# Side-chain replacements in a nanobody modelled against emfourin

The site on emfourin, a protealysin inhibitor from Rhizobiaceae, posed a mixed chemical problem. Exposed nonpolar side chains lay among charged and polar groups, many on loops, and covering the former risked stripping water from the latter.

Target sequence: MKISLSESPNMLGIRMGAELDLSTLDDNEAEKVRKLVEPVVSVQSKEPAAAPGADVRSVVIAVDHDGKHTERRFPEADVPPEVAPLLHYLRTQAKVMKPNK

Starting nanobody: ELQLVESGGGLVQAGGSLTVSCAASGFTTRYAIMGWSRQAPGKERELVAYIDHDGDIYYEDTVKGRFTISRDNAKNTLYLQMNSLKPEDTAMYYCARLEILYTNKVYWGQGTQVTVSG

Predicted starting complex, target first:
Amino acid sequence: MKISLSESPNMLGIRMGAELDLSTLDDNEAEKVRKLVEPVVSVQSKEPAAAPGADVRSVVIAVDHDGKHTERRFPEADVPPEVAPLLHYLRTQAKVMKPNK
Amino acid sequence: ELQLVESGGGLVQAGGSLTVSCAASGFTTRYAIMGWSRQAPGKERELVAYIDHDGDIYYEDTVKGRFTISRDNAKNTLYLQMNSLKPEDTAMYYCARLEILYTNKVYWGQGTQVTVSG
């Protein structure tokens, strides 16, 4: 199982992301992460709010498991409670992503 | 509240060296990126260099090989050593802190002026 996080660019123009392969974790950490993933694959992506001055930045979480790709997108200001634990965990692993040329 | 205070700016001749410092005070977390941006008159603020929470370092291409970013965790101080300075490096240099766990919120210092003559 592989999990990825991708965040929109911030006010420094820096884009944060994380990639996690559960096969590289010890059994206890892998089980912890699997429990965080389970609710995320059960929810739907959300559309950003259309309001003046609203932050339109988003987070994208993708899960690849047994050839199945599941992708969920949320406005950063409106992340479901079921998703927040996985997002927080992935942010502790996050690195700066380089832009594509 | 978190405060960032830059110092060490000044006037230097082209080809010279200068180090600027950023003292951090208030509450800090380990999940942050710290760095330097600069703004020349009439131009947009641009990112110069940063250190992430794992200690990985980035340099903007025009300063790579000339500038060195470092952190002294015991003093809560960020440094930018600038060598081989050019007139194009003339700018207000701002310390920045990006909080990454909760939001992509950036905290800025007031800046320190670096002027390169010649």

The structures and binding effects described here, however plausible, were computed rather than measured. Residues were numbered sequentially along each chain, without an antibody scheme. Each mutant was built from and compared with the reference, the best design at that point.

## 1. Positions 34 and 104

Glutamine in place of both Met34 and Asn104 probably left the binder holding the target more tightly, as modelled. In CDR3, Asn104 had only grazed the target. Gln104 hydrogen-bonded to target Glu7, packed against Glu7, Met16 and Arg57, and made a backbone hydrogen bond with Glu76. Position 34, in CDR1, made no steady contact either way. The longer amide's reach was a plausible cause, although neither replacement was tested alone. Both were carried forward.

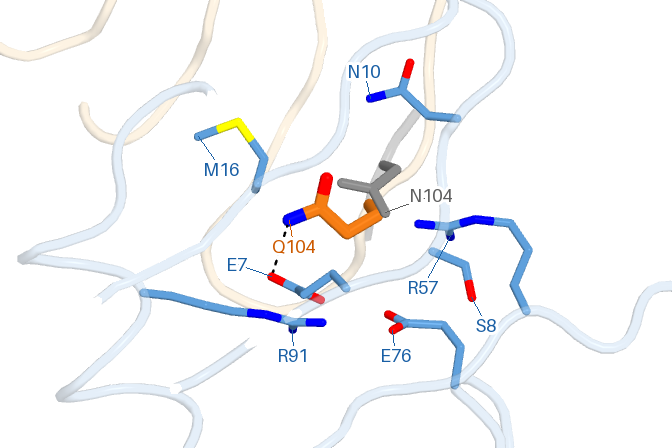
Glutamine (orange) in place of Asn104 (gray), with target residues including Glu7, Met16, Arg57 and Glu76 in blue. These views use one predicted model apiece and draw its polar contacts as dashes; the text goes by what most predictions agree on, which may be fewer bonds.

## 2. Position 33

The predicted outcome for valine in place of Ile33 was a gain in binding. Both side chains rested on target Met16 from CDR1. Binder Leu47 gained contact with target Leu12, and binder Leu98 replaced Tyr50 against target Ile14. Removing one carbon may have let these nonpolar surfaces settle together. Val33 joined the reference.

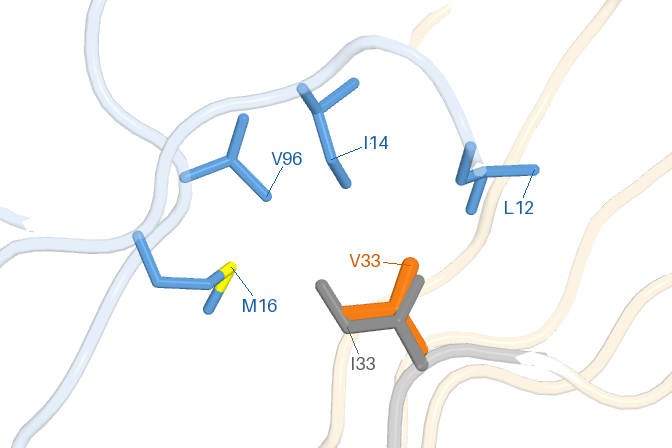
Valine in place of Ile33, with target Leu12, Ile14, Met16 and Val96.

## 3. Position 103

Asparagine in place of Thr103 had a roughly neutral computed effect. Where the CDR3 threonine had brushed target Glu76 and Arg91, asparagine made backbone hydrogen bonds with Arg57 and Glu76. Losses elsewhere perhaps offset these: binder Tyr102 left target His88, and binder Gln104 lost a hydrogen bond to target Asn10. The reference stood.

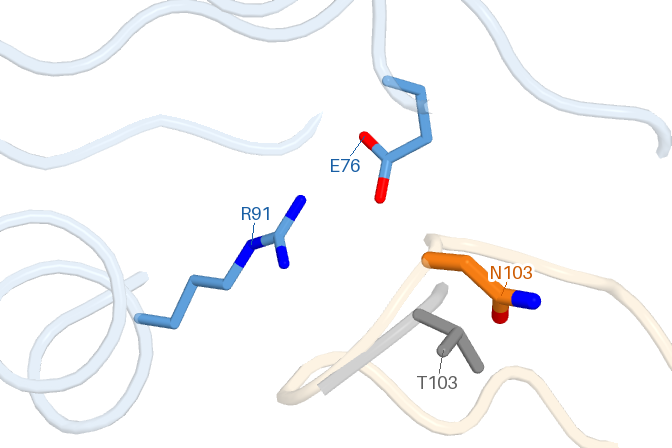
Asparagine in place of Thr103, with target Glu76 and Arg91.

## 4. Position 106

For the mutant with isoleucine in place of Val106, predicted binding deteriorated sharply. This CDR3 residue still touched target Met11 and Leu12 and now also reached Asn10. However, binder Gln104 lost its bond to Asn10, and framework Leu47 parted from target Leu12. The extra carbon seemingly crowded a close fit. Valine was retained.

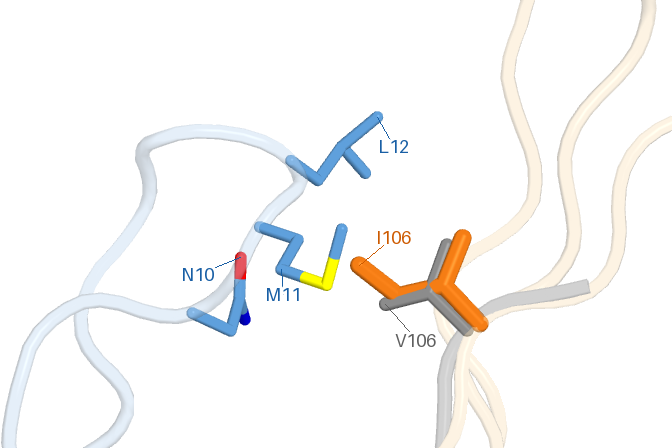
Isoleucine in place of Val106, with target Asn10, Met11 and Leu12.

## 5. Positions 100 and 106

With asparagine in place of Ile100 and isoleucine in place of Val106, the binder was expected to bind far less avidly. Polar Asn100 gave up a CDR3 contact with target Met16, while Ile106 again reached target Asn10. The pose shifted, separating binder Tyr31, Val33 and Asp52 from their partners. Since Ile106 had been costly alone, the share due to Asn100 was uncertain. Neither was kept.

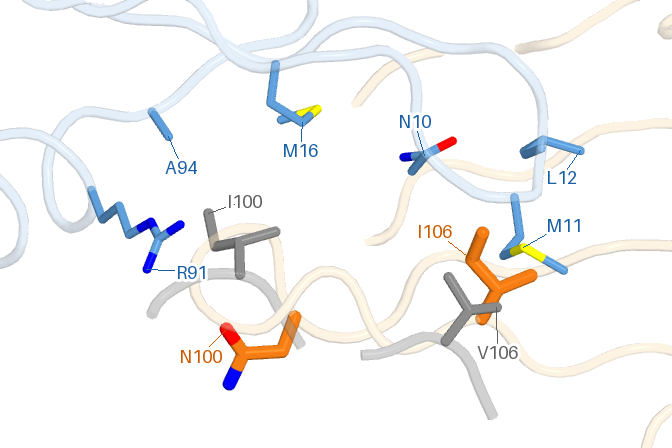
Asparagine in place of Ile100 and isoleucine in place of Val106, with target Asn10, Met11, Leu12 and Met16.

## 6. Positions 50 and 98

Asparagine in place of Tyr50 and threonine in place of Leu98 left predicted binding much weaker. Tyr50 in CDR2 had covered target Val96, and Leu98 in CDR3 had lain against target Asn10, Ile14 and Met16. The mutant could not be placed reliably and was discarded. Shorter, more polar side chains presumably supplied too little hydrophobic surface.

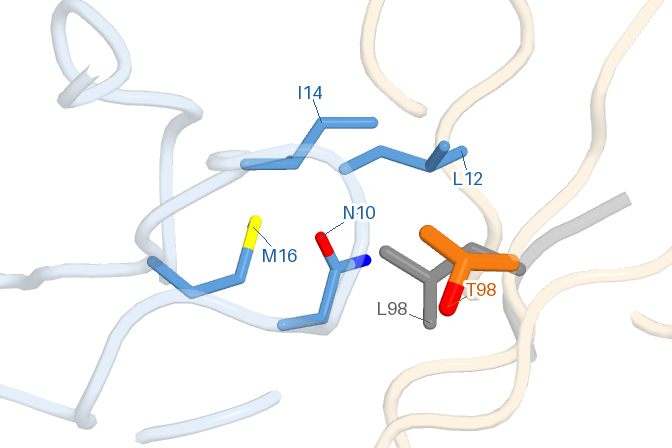
Threonine in place of Leu98, with target Asn10, Leu12, Ile14 and Met16.

## 7. Positions 54 and 103

For glycine in place of Asp54 and serine in place of Thr103, the computed outcome was a wash. Glycine removed a CDR2 salt bridge to target Lys95, and serine, like threonine, only skimmed target Glu76 and Arg91. Binder Asp52 and Asp56 may have sufficed to pair with the lysine. The reference was unchanged.

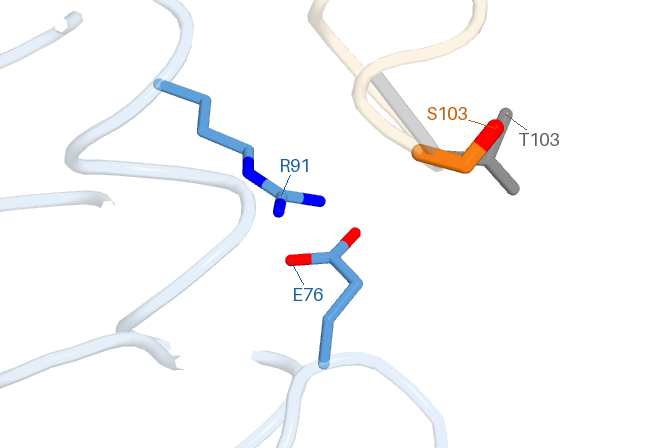
Serine in place of Thr103, with target Glu76 and Arg91.

## 8. Positions 54 and 102

Arginine in place of Asp54, with leucine in place of Tyr102, was unfavorable for modelled binding. Arginine brought positive charge beside target Lys95, and the salt bridges from binder Asp52 and Asp56 also disappeared. In CDR3, Leu102 lost the tyrosine's contact with target His88 and its backbone hydrogen bond with Arg91. Either repulsion or lost packing could have contributed, and both replacements were dropped.

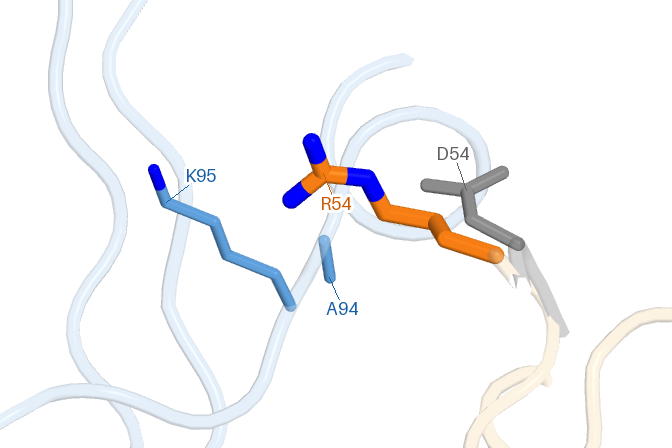
Arginine in place of Asp54, with target Ala94 and Lys95.

## 9. Position 33

For the mutant with serine in place of Val33, predicted binding fell steeply. Valine had rested on target Met16, whereas serine yielded no trustworthy arrangement of the complex. As isoleucine had also made that contact, the position appeared to need nonpolar character, which a small hydroxyl side chain lacked. Valine stayed.

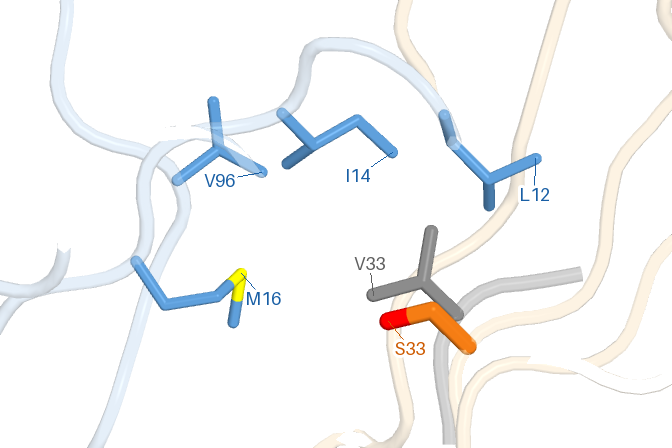
Serine in place of Val33, with target Leu12, Ile14, Met16 and Val96.

## 10. Position 101

With asparagine in place of Leu101, the binder was predicted to hold the target far less avidly. The CDR3 leucine had packed against target His88 and made a backbone hydrogen bond with Arg91; asparagine merely grazed Arg91. Binder Tyr31 and Val33 also lost contacts, suggesting that leucine's hydrophobic bulk helped seat the binder on the target helix. Leucine was retained.

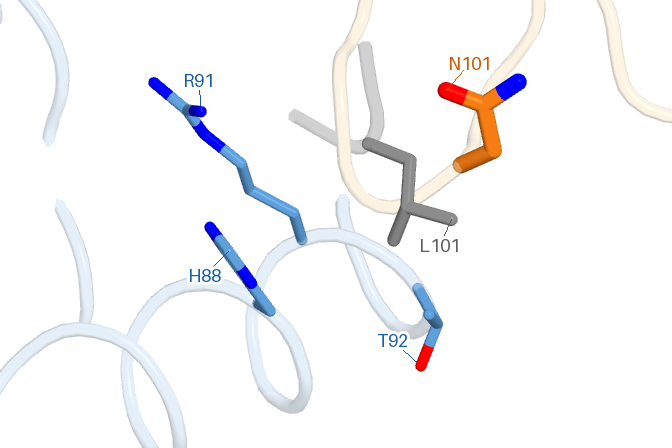
Asparagine in place of Leu101, with target His88, Arg91 and Thr92.

## 11. Positions 101 and 102

Glutamate in place of Leu101 and leucine in place of Tyr102 left the modelled binding much looser. Glu101 touched target Thr92 but lost His88 and the backbone bond with Arg91, and formed no salt bridge. Leu102 preserved the tyrosine's contacts here, so suspicion fell on glutamate, without proof. Neither was adopted.

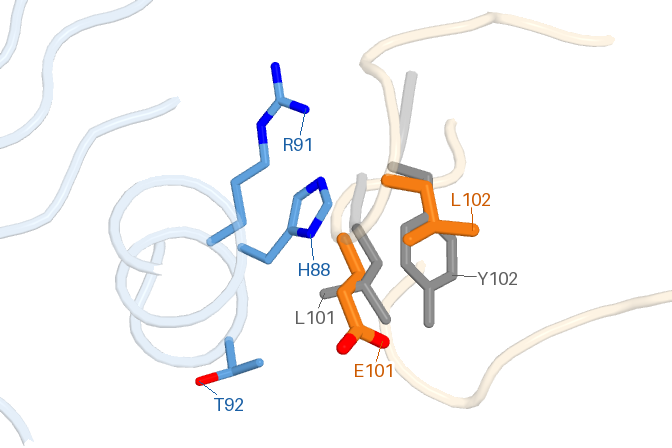
Glutamate in place of Leu101 and leucine in place of Tyr102, with target His88, Arg91 and Thr92.

## 12. Positions 53 and 103

The predicted outcome for lysine in place of His53 and glycine in place of Thr103 was a gain. The CDR2 histidine had scarcely met the target, whereas lysine hydrogen-bonded to the backbone of target Ala94, despite the like charge of nearby Lys95. Gly103 touched little but may have let CDR3 relax: binder Leu98 gained target Leu12, and binder Leu101 added packing against target Arg91 and Thr92, although binder Tyr102 lost its backbone bond. The contributions were not separable, and both replacements entered the reference.

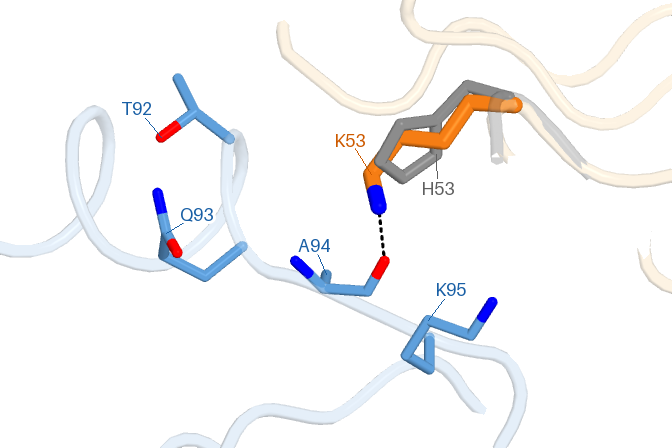
Lysine in place of His53, with target Thr92, Gln93, Ala94 and Lys95.

## 13. Positions 98 and 106

Serine in place of Leu98, with tyrosine in place of Val106, was strongly unfavorable for computed binding. The original pair had covered target Asn10, Met11, Leu12 and Met16. No dependable pose emerged, so a cavity at position 98 and crowding at 106 remained conjectures. The reference stood.

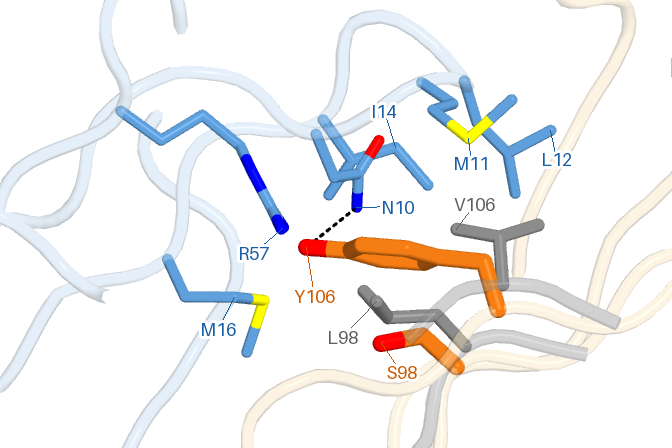
Serine in place of Leu98 and tyrosine in place of Val106, with target Asn10, Met11, Leu12 and Met16.

## 14. Positions 31 and 52

For the mutant with histidine in place of Tyr31 and asparagine in place of Asp52, predicted binding deteriorated greatly. Histidine kept the CDR1 contact with target Thr92. Neutral Asn52 could not form a salt bridge with target Lys95, and the bridges from binder Asp54 and Asp56 vanished too, as did the Lys53 hydrogen bond. Asp52 may therefore have organized CDR2, although histidine could not be exonerated. Both replacements were rejected.

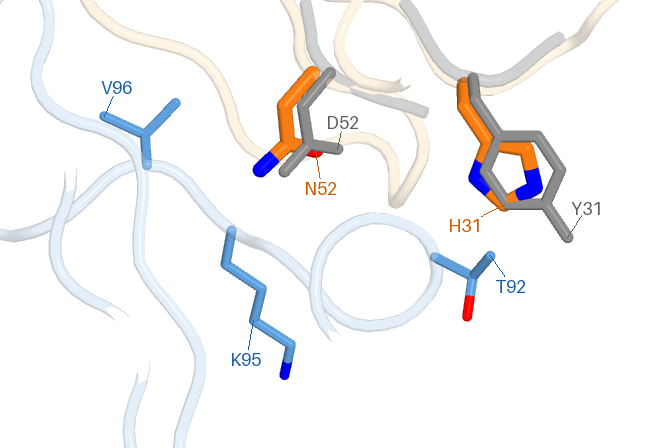
Histidine in place of Tyr31 and asparagine in place of Asp52, with target Thr92, Lys95 and Val96.

## 15. Positions 31 and 106

With serine in place of Tyr31 and tyrosine in place of Val106, far less avid binding was expected. The replacements removed a ring from beside target Thr92 and added one where valine had met target Met11 and Leu12. Without a credible pose, contacts could not apportion the loss. Neither was kept.

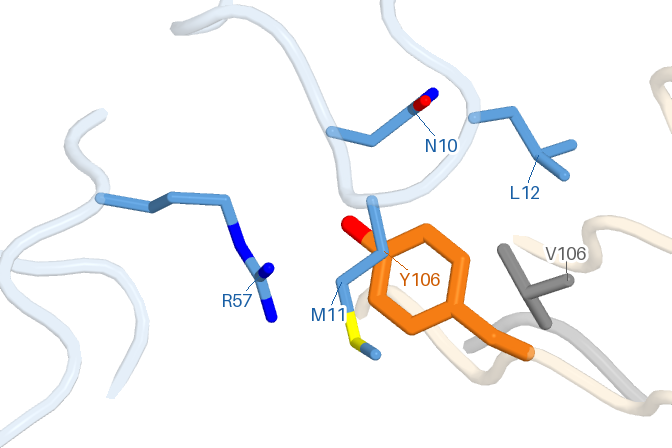
Tyrosine in place of Val106, with target Asn10, Met11, Leu12 and Arg57.

## 16. Positions 50 and 106

Phenylalanine in place of Tyr50 and tryptophan in place of Val106 left predicted binding far weaker. The complex could not be modelled with confidence. Phenylalanine removed only a hydroxyl from the ring facing target Val96, so tryptophan's bulk beside target Met11 and Leu12 seemed the likelier cause. The reference was retained.

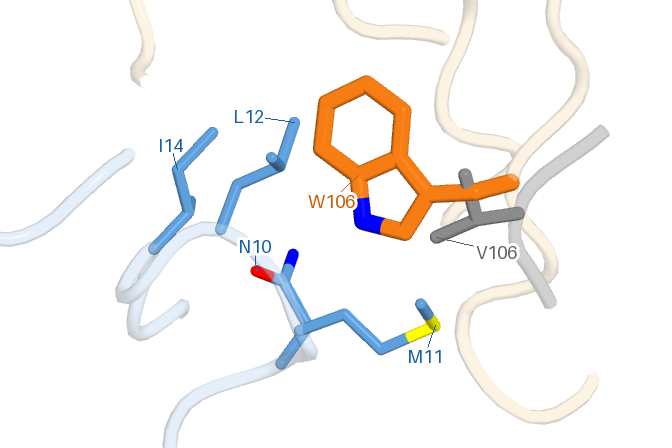
Tryptophan in place of Val106, with target Asn10, Met11, Leu12 and Ile14.

## The resulting design and the target's preferences

The best design was mutant 12, carrying Val33, Gln34, Lys53, Gly103 and Gln104. Its predicted binding was far better than that of the starting nanobody, and its interface was modelled with moderate confidence.

Final sequence: ELQLVESGGGLVQAGGSLTVSCAASGFTTRYAVQGWSRQAPGKERELVAYIDKDGDIYYEDTVKGRFTISRDNAKNTLYLQMNSLKPEDTAMYYCARLEILYGQKVYWGQGTQVTVSG

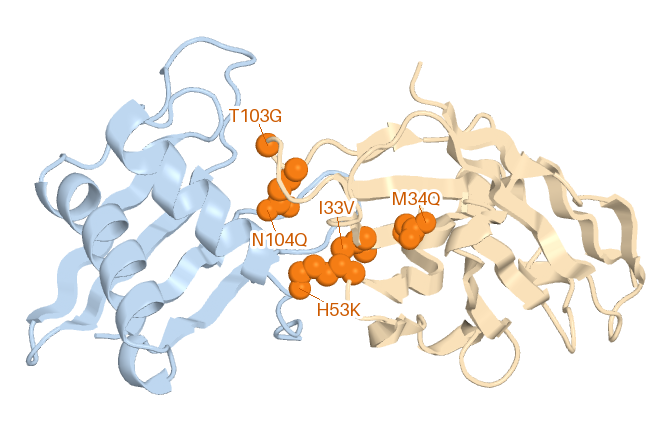
The final complex, with the target pale blue, the binder pale orange and side chains differing from the start as orange spheres.

The predictions favored nonpolar cover for target Met11, Leu12 and Met16, supplied by binder Val33, Leu98, Ile100, Val106 and Trp108, with valine preferred over isoleucine at both 33 and 106. They also favored leucine at 101 against the target helix bearing His88, Arg91 and Thr92. Binder Tyr31 and Tyr50 covered target Thr92 and Val96, though neither was varied alone.

Among polar contacts, the models favored Gln104 reaching target Glu7 and Asn10, and CDR2 aspartates around target Lys95, of which Asp54 appeared dispensable. Lysine at 53 and glycine at 103 were favored as a pair. The predictions argued against polar replacements at 33 or 101 and anything larger than valine at 106. Less directly, from combined replacements, they also discouraged small polar residues at 98 or 100, loss of the charge at 52, and positive charge at 54.